# Editing an antibody against a DUF192 protein

The target is a DUF192 domain-containing protein from Chloroflexota, possibly a single domain of it. The site spans loops, strand edges and a short helix, mixing acidic side chains with nonpolar patches.

Target sequence: MVRVGSLDFPVETAVKADDRIRGLSGRASLDAGTGMLFIFEKAERLRFWMREMEIPLDMVWISEDCRVVDVSENVPFPDPETSLEDLPRYAPESPAKYVLEINGGEAADLGLGVGDEVEFLNAIAGRFDC

Starting antibody Fv: VH: DVQLQESGPSLVKPSQTLSLTCSVTGDSISNDYWSWIRKFPGNRLEYMGYVYNPRSKKYNPSLKSRISITRDTSKNQYYLDLNSVTTEDTATYYCANYRPFYWGQGTLVTVSA VL: DIVLTQSPATLSVTPGNSVSLSCRASQSVLQFFHWYQQKSHESPRLLIKYILRRASGIPSRFRGRGRGTRFRLSINSVETEDFGMYFCQQLFGGSATFGGGTKLEIK

Modelled complex:
């Protein structure tokens, strides 16, 4: 469970490199109100892509201080014919250690934004730095 | 501003397929999930299902294999096909985005011999 | 399947009085819960999204509250334009359902 402000999201986690690379690729849908939390070892200007994605996503970029530092809203999935070299890359305005991916448009609809506090709950409580 | 408009027949005979079109203006249908919702006599609302693309669909289990929701991005339209209708399918049919925060005006479809 | 149970089915009120409508979910929907109003001969209109967030143009006399499985819609000082049907709705975890509705009518 990831809490962003007063909002709770059940998540799958992607901690290992293989899991982070796979992400949500090839998923036909993402259930409303759920997401994937990507966890890195250090904060940096991460670069994400939508490789093999079939649905649009919001990318919520979270600092090592457990605050939202940027949101990439309604990121489109690519044309299947796009080469790996030509895939757009998405990055936060500030260094991030975590990324929460949710359905495209949910962040705006919920009023989720930069500055919101982030807390990891339940199975991930106390296992990472939030 | 996103606007949705239903079109199709107002009368369908039992055992036929009910087919409706939703025309979307003000945004591309590629930017959201799109749904069909119906209101029965007696004011009960039923969420029928939604589509994003051919692989990203979800249908109400009560409609099982009778329902198909499809889209045509070149026309900015999406469609409802409901097979093997009965008088119990008489309702006002709405198109909407999937949440559904934006609604069409609705179209009454009567299933009668 | 998440069942939403609205109560009461009908609520008669004199304009100027306040009312509260209930909706109960058969299991938790977290914050993914919304309220709609439908007046005669109109499409449903979003009133409140995500339990408590009023939609654009909705008067402050409409207030939502709740958490998890129990939700309420309050209307302070009911006005004549408020009469009609009220529906709760959830969209969570691949489930999408409406409540059975509450009819708000003049006493």
């Amino acid at each position: 469970m990831v809490r962003v402000g007063s909002l709770d999201f059940p998540v799958e986690t992607a901690v290992k490199a293989d899991d982070r690379i796979r992400g949500l690729s090839g998923r036909a849908s993402l259930d409303a109100g759920t997401g994937m939390l990507f966890i890195f070892e250090k904060a940096e200007r991460l670069r994400f892509w939508m490789r093999e994605m079939e649905i649009p996503l919001d990318m919520v970029w979270i600092s090592e201080d457990c605050r939202v530092v940027d949101v990439s809203e309604n990121v489109p999935f690519p044309d299947p014919e796009t080469s790996l070299e030509d895939l757009p890359r998405y990055a936060p305005e500030s260094p991030a250690k975590y990324v929460l991916e949710i359905n495209g448009g949910e962040a705006a609809d919920l009023g989720l934004g930069v500055g919101d506090e982030v807390e990891f709950l339940n199975a991930i409580a106390g296992r990472f730095d939030c | 501003d996103v606007q949705l408009q239903e079109s199709g027949p107002s009368l369908v005979k039992p055992s036929q397929t009910l087919s409706l079109t939703c025309s979307v203006t003000g945004d591309s249908i590629s930017n959201d999930y799109w749904s069909w919702i119906r209101k029965f006599p007696g004011n009960r609302l039923e969420y029928m299902g939604y589509v994003y693309n051919p692989r990203s669909k979800k249908y109400n289990p009560s409609l099982k294999s009778r329902i198909s929701i499809t889209r045509d991005t070149s026309k900015n339209q999406y469609y409802l096909d409901l097979n093997s209708v009965t008088t119990e399918d008489t309702a006002t049919y709405y198109c909407a985005n999937y949440r559904p925060f934006y609604w069409g005006q609705g179209t009454l479809v009567t299933v009668s011999a | 399947d998440i069942v939403l149970t609205q109560s009461p089915a009908t609520l008669s009120v004199t304009p100027g009085n306040s009312v509260s409508l209930s909706c109960r979910a058969s299991q938790s929907v977290l914050q993914f819960f919304h309220w709609y109003q439908q007046k005669s001969h109109e499409s449903p209109r979003l009133l409140i999204k995500y339990i408590l967030r009023r939609a654009s143009g909705i008067p402050s006399r409409f207030r939502g509250r709740g958490r998890g499985t129990r939700f309420r819609l309050s209307i302070n000082s009911v006005e004549t334009e408020d009469f009609g049907m009220y529906f709760c709705q959830q969209l969570f975890g691949g489930s999408a359902t409406f409540g059975g509705g509450t009819k708000l009518e003049i006493k």

H: and L: mark the binder's heavy and light chains, each numbered sequentially; unprefixed residues are the target's. All structures are predicted, and verdicts on binding come from scoring those models, not from measurement.

## H:P100F, H:F101Y and L:G93E

In predicted binding, is this variant an improvement or a regression over the starting design?

A regression, with no dependable pose. Originally, H:Pro100 makes no lasting contact, H:Phe101 grazes Asp109, and L:Gly93 forms a backbone hydrogen bond with Ala32. Glutamate there could repel nearby Asp31, though either CDR-H3 edit may contribute.

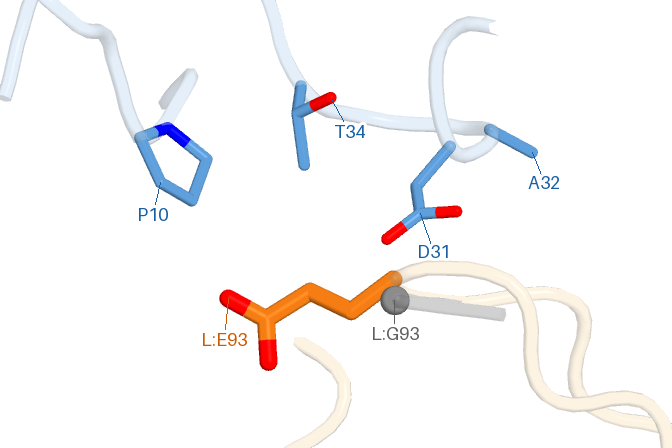
L:G93E near Asp31 and Ala32, with the old side chain gray, the new one orange and target residues blue. Throughout, dashed lines are the polar contacts of just the one model drawn; the description keeps to bonds found in a majority of the models.

## H:Y52R

After H:Y52R, is the binder expected to bind more or less avidly?

Much less avidly, it seems. H:Tyr52 in CDR-H2 rests against Pro56 and Phe77, whereas the arginine variant finds no convincing placement. A flexible, charged side chain is probably a poor partner for those nonpolar rings.

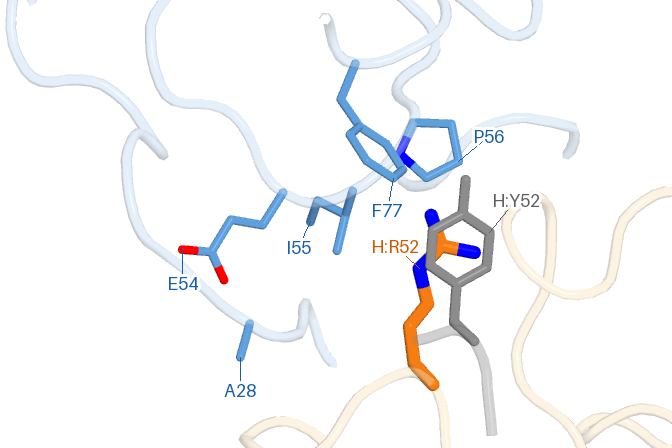
H:Y52R beside Pro56 and Phe77.

## L:L91F and L:G93Y

Predicted gain, loss or no change from L:L91F with L:G93Y?

A large loss. Both original CDR-L3 residues meet Ala32, L:Leu91 through packing and L:Gly93 through its backbone. Two added rings may crowd this close approach, but the variant's pose is too uncertain to tell.

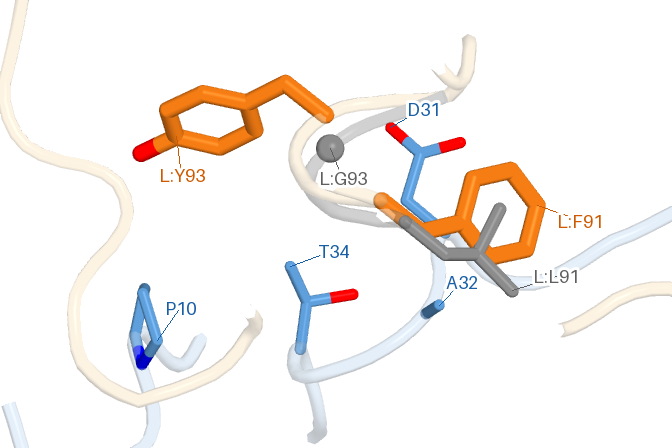
L:L91F and L:G93Y near Asp31, Ala32 and Thr34.

## H:Y33H and L:G93T

What happens to predicted affinity when H:Y33H and L:G93T are introduced?

It falls sharply, and no reliable complex emerges. H:Tyr33 in CDR-H1 only brushes Ser29, Ile55 and Asn103. Histidine offers less surface there, while branched threonine might strain the loop where L:Gly93 bonds to Ala32.

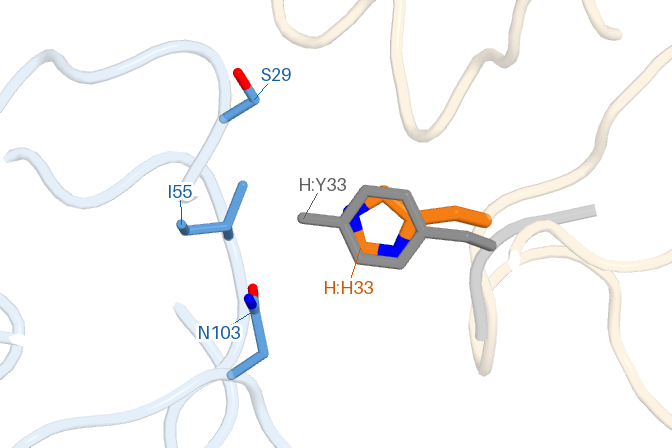
H:Y33H near Ser29, Ile55 and Asn103.

## H:R55E, L:S95P and L:A96S

Is this variant a predicted improvement or regression over the running best?

A large regression, leaving the docking unresolved. H:Arg55 in CDR-H2 forms a salt bridge with Glu54 and a hydrogen bond to Gly26's backbone. Charge reversal is the likeliest cause, since neither light-chain position holds a stable contact, although proline could distort CDR-L3.

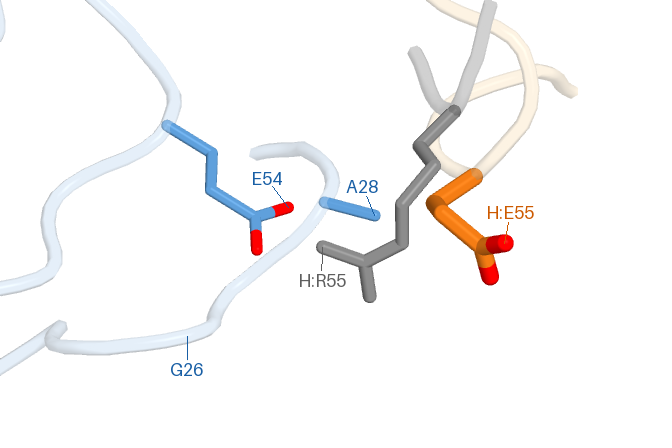
H:R55E near Gly26, Ala28 and Glu54.

## L:F32M

After L:F32M, is the binder expected to bind more or less avidly?

More avidly, it seems, and this becomes the running best. In CDR-L1, L:Phe32 lies against Phe9 and Gly33; methionine keeps Gly33 and exchanges Phe9 for Ala32. Its flexible nonpolar chain may follow this loop more closely than a rigid ring.

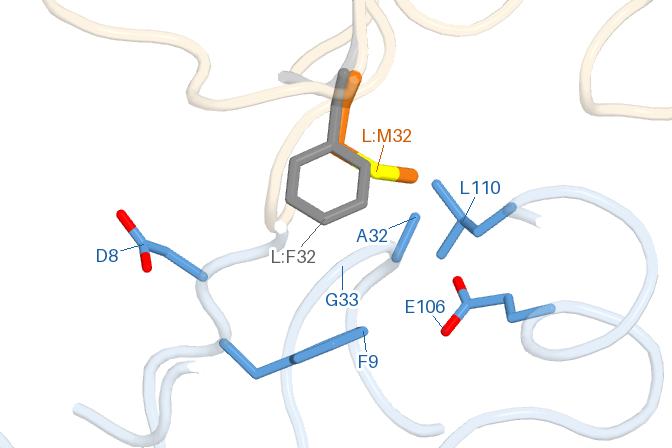
L:F32M among Phe9, Ala32 and Gly33.

## H:Y52E and L:G93H

Predicted gain, loss or no change from H:Y52E with L:G93H?

A large loss, without a trustworthy pose. H:Tyr52 covers Ile55, Pro56 and Phe77 in the running best, so glutamate would again put charge on a nonpolar patch. Histidine might separately disturb the backbone bond from L:Gly93 to Ala32.

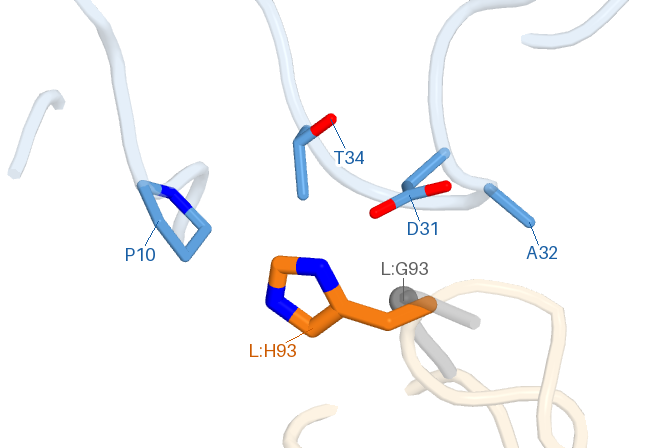
L:G93H near Asp31 and Ala32, overlaid on the earlier design's pose.

## H:Y52F, H:S56N and L:I51T

What happens to predicted affinity when these three edits are introduced?

It rises, and all three are carried forward. H:Phe52 retains Pro56 and Phe77 but not Ile55, suggesting the tyrosine hydroxyl is dispensable. H:Asn56 preserves serine's hydrogen bond to Ala28's backbone and also reaches Ser29. Light-chain position 51 makes no consistent contact either way.

Elsewhere, H:Arg55 settles against Ala28 and H:Arg99 gains a salt bridge with Glu106. No single edit can take the credit.

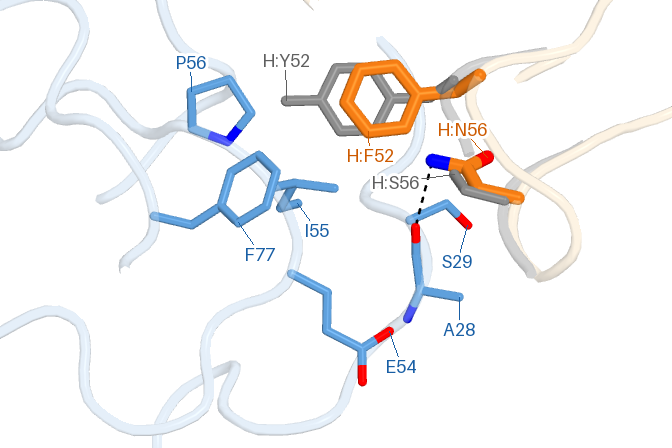
H:Y52F and H:S56N beside Ala28, Ser29, Pro56 and Phe77.

## H:R99N, L:Q31H and L:R53T

Is this variant a predicted improvement or regression?

A large regression, with no clear binding mode. In the running best, H:Arg99 in CDR-H3 touches Asn103 and pairs with Glu106. L:Gln31 meets Leu7 and hydrogen-bonds to Asp8's backbone, while L:Arg53 meets Leu110 and bonds to Asp109's backbone. Removing two positive charges beside an acidic helix is plausibly costly.

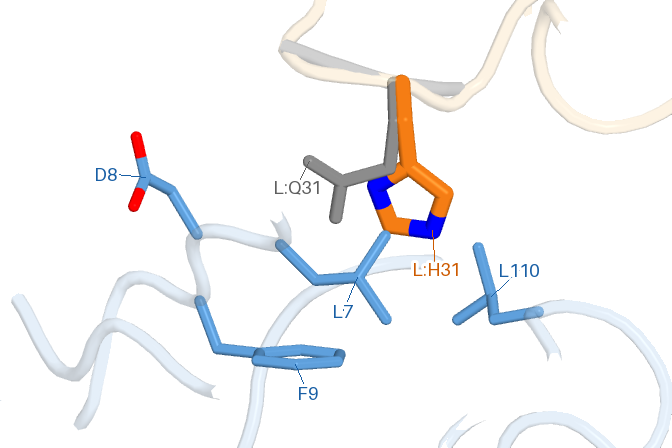
L:Q31H near Leu7 and Asp8, overlaid on the earlier design's pose.

## H:R55Y, L:M32N and L:G94Y

After these edits, is the binder expected to bind more or less avidly?

Far less avidly, it seems, and its placement becomes doubtful. Tyrosine cannot reproduce H:Arg55's salt bridge with Glu54, and asparagine is shorter and more polar than the methionine against Ala32 and Gly33. L:Gly94 skims Asp31 and Ala32, where a ring may not fit.

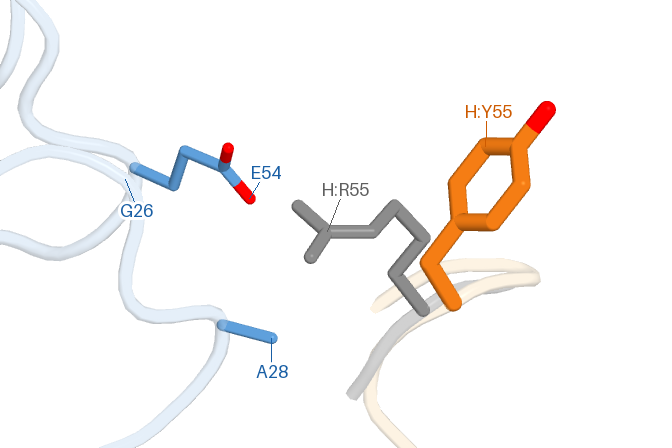
H:R55Y near Ala28 and Glu54, overlaid on the earlier design's pose.

## H:Y50P and L:L30F

Predicted gain, loss or no change from H:Y50P with L:L30F?

A loss. L:Phe30 keeps leucine's contacts with Asp8 and Pro10 and adds Met1, while L:Phe92 gains Gly33 and Thr34. However, H:Pro50 gives up tyrosine's faint touch on Ser29, H:Phe52 leaves Phe77, and the H:Arg99–Glu106 and L:Lys49–Asp109 salt bridges disappear. Proline may distort the start of CDR-H2, though neither edit is tested alone.

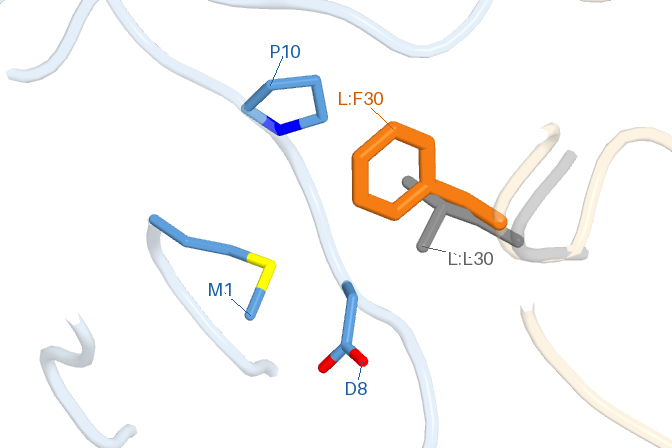
L:L30F beside Met1, Asp8 and Pro10.

## H:Y50S, H:R99S and L:Y50T

What happens to predicted affinity when these edits are introduced?

It drops steeply, with no settled pose. All three side chains shrink. H:Tyr50 only grazes Ser29, but H:Arg99 pairs with Glu106 and L:Tyr50 lies across Asp109 and Leu110, so the grip on that helix probably suffers.

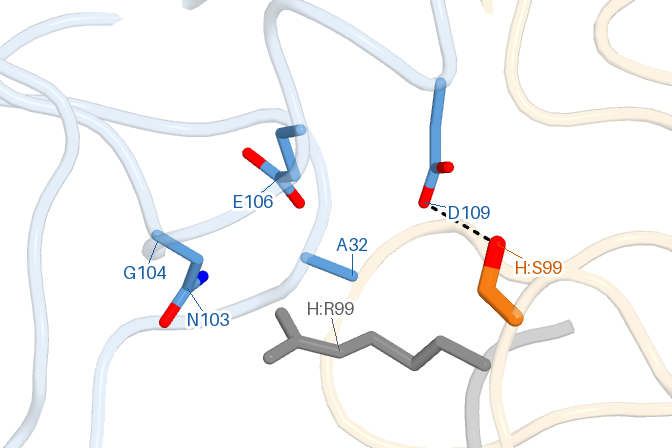
H:R99S near Asn103, Glu106 and Asp109.

## H:Y33K, H:R99H and H:P100V

Is this variant a predicted improvement or regression?

A large regression, and the modelled complex is unreliable. H:Tyr33 has just glancing contact with Ile55 and Asn103, as H:Pro100 does with Asp109. Short, mostly neutral histidine is unlikely to replace H:Arg99's salt bridge, although the other edits could also reshape the loops.

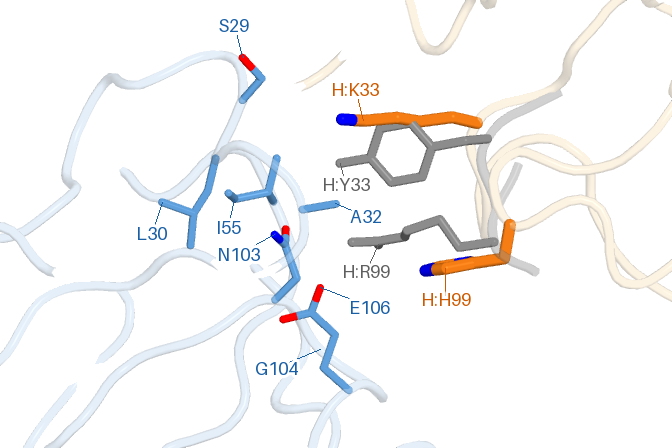
H:R99H and H:Y33K near Ile55, Asn103 and Glu106, overlaid on the earlier design's pose.

## H:N56Y

After H:N56Y, is the binder expected to bind more or less avidly?

Much less avidly, it seems. Tyrosine still touches Ala28 and Ser29 but loses asparagine's hydrogen bond to Ala28's backbone. L:Leu91 gains contact with Ala32, while H:Arg99 parts from Glu106. Bulk apparently cannot replace a well-placed polar group.

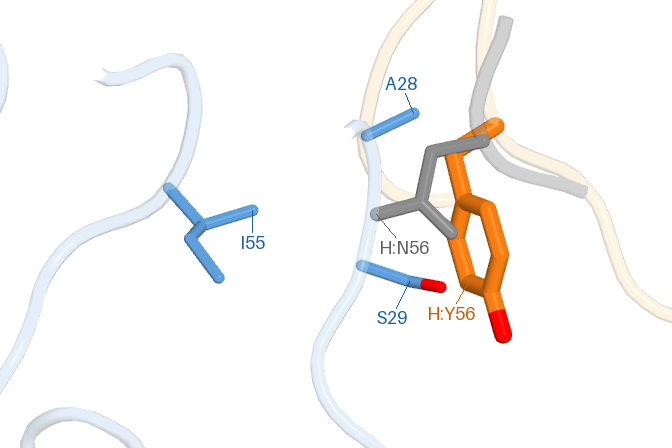
H:N56Y beside Ala28 and Ser29.

## H:N56E

Predicted gain, loss or no change from H:N56E?

A large loss, despite new contacts. Glutamate hydrogen-bonds to Ser29, H:Tyr33 engages Ser29 and Asn103, and H:Phe52 reaches Ile55. Yet the Ala28 hydrogen bond and the H:Arg99–Glu106 bridge again vanish. Serine and asparagine both make the Ala28 bond, suggesting that a small hydrogen-bond donor suits this position.

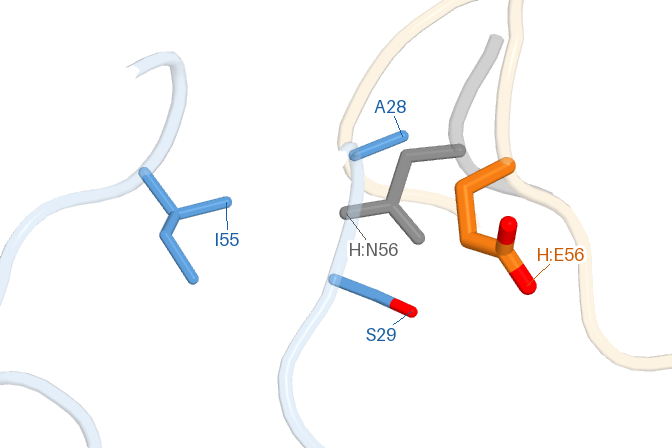
H:N56E beside Ala28 and Ser29.

## L:G93R and L:A96S

What happens to predicted affinity when L:G93R and L:A96S are introduced?

It rises, and both edits join the running best. L:Arg93 keeps the backbone bond to Ala32, lies against Asp31 and Thr34, and forms a salt bridge with Asp31. H:Phe101 also closes on Asp109, though the H:Arg99–Glu106 and L:Lys49–Asp109 bridges are lost.

Position 96 makes no lasting contact before or after, so arginine is the likelier contributor, without being isolated. Position 93 evidently has room for a long side chain, and positive charge may be what the earlier replacements lack.

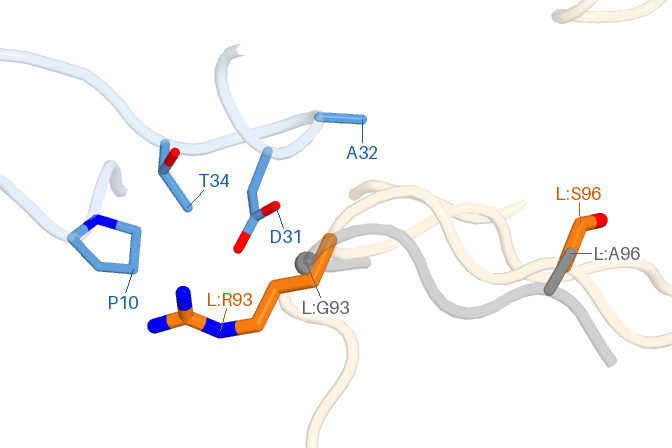
L:G93R and L:A96S, with Asp31, Ala32 and Thr34.

## H:R55N

Is the H:R55N variant a predicted improvement or regression?

A regression. H:Arg55 leans on Ala28 and pairs with Glu54, whereas asparagine merely brushes Ala28. Its shorter reach and missing charge probably explain the decline.

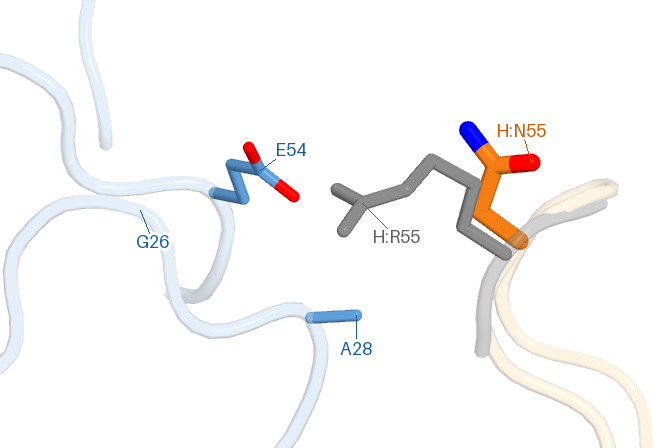
H:R55N near Ala28 and Glu54.

## What this target wants

The best design carries H:Y52F, H:S56N, L:F32M, L:I51T, L:G93R and L:A96S. It has a confidently modelled interface and is predicted to bind far better than the start.

Final sequence: VH: DVQLQESGPSLVKPSQTLSLTCSVTGDSISNDYWSWIRKFPGNRLEYMGYVFNPRNKKYNPSLKSRISITRDTSKNQYYLDLNSVTTEDTATYYCANYRPFYWGQGTLVTVSA VL: DIVLTQSPATLSVTPGNSVSLSCRASQSVLQMFHWYQQKSHESPRLLIKYTLRRASGIPSRFRGRGRGTRFRLSINSVETEDFGMYFCQQLFRGSSTFGGGTKLEIK

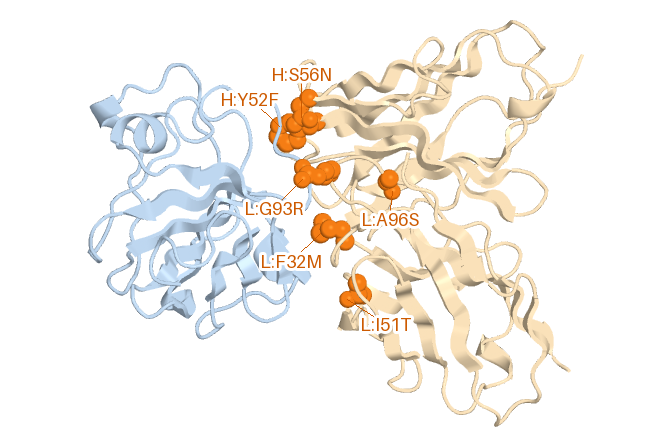
The whole final complex, with the target pale blue, the binder pale orange and changed side chains as orange spheres.

The predictions favor arginines facing the target's acids: H:Arg55 at Glu54, L:Arg93 at Asp31, framework L:Arg67 at Asp8, and H:Arg99 at Asp109 or, in some designs, Glu106. They also favor hydrogen bonds to exposed backbone, from compact H:Asn56 to Ala28, L:Gln31 to Asp8, L:Arg53 to Asp109 and the main chain of L:Arg93 to Ala32.

Nonpolar contacts complete the modelled fit: an aromatic ring at H:52 for Pro56 and Phe77, flexible methionine at L:32 for Ala32 and Gly33, L:Leu30 and L:Phe92 at Pro10, and L:Tyr50 at Leu110.

The predictions argue against charge at H:52, tyrosine or glutamate at H:56, and giving up arginine at H:55. Replacing H:Arg99 or putting an acid at L:93 also looks unfavorable, though those edits are only seen alongside others.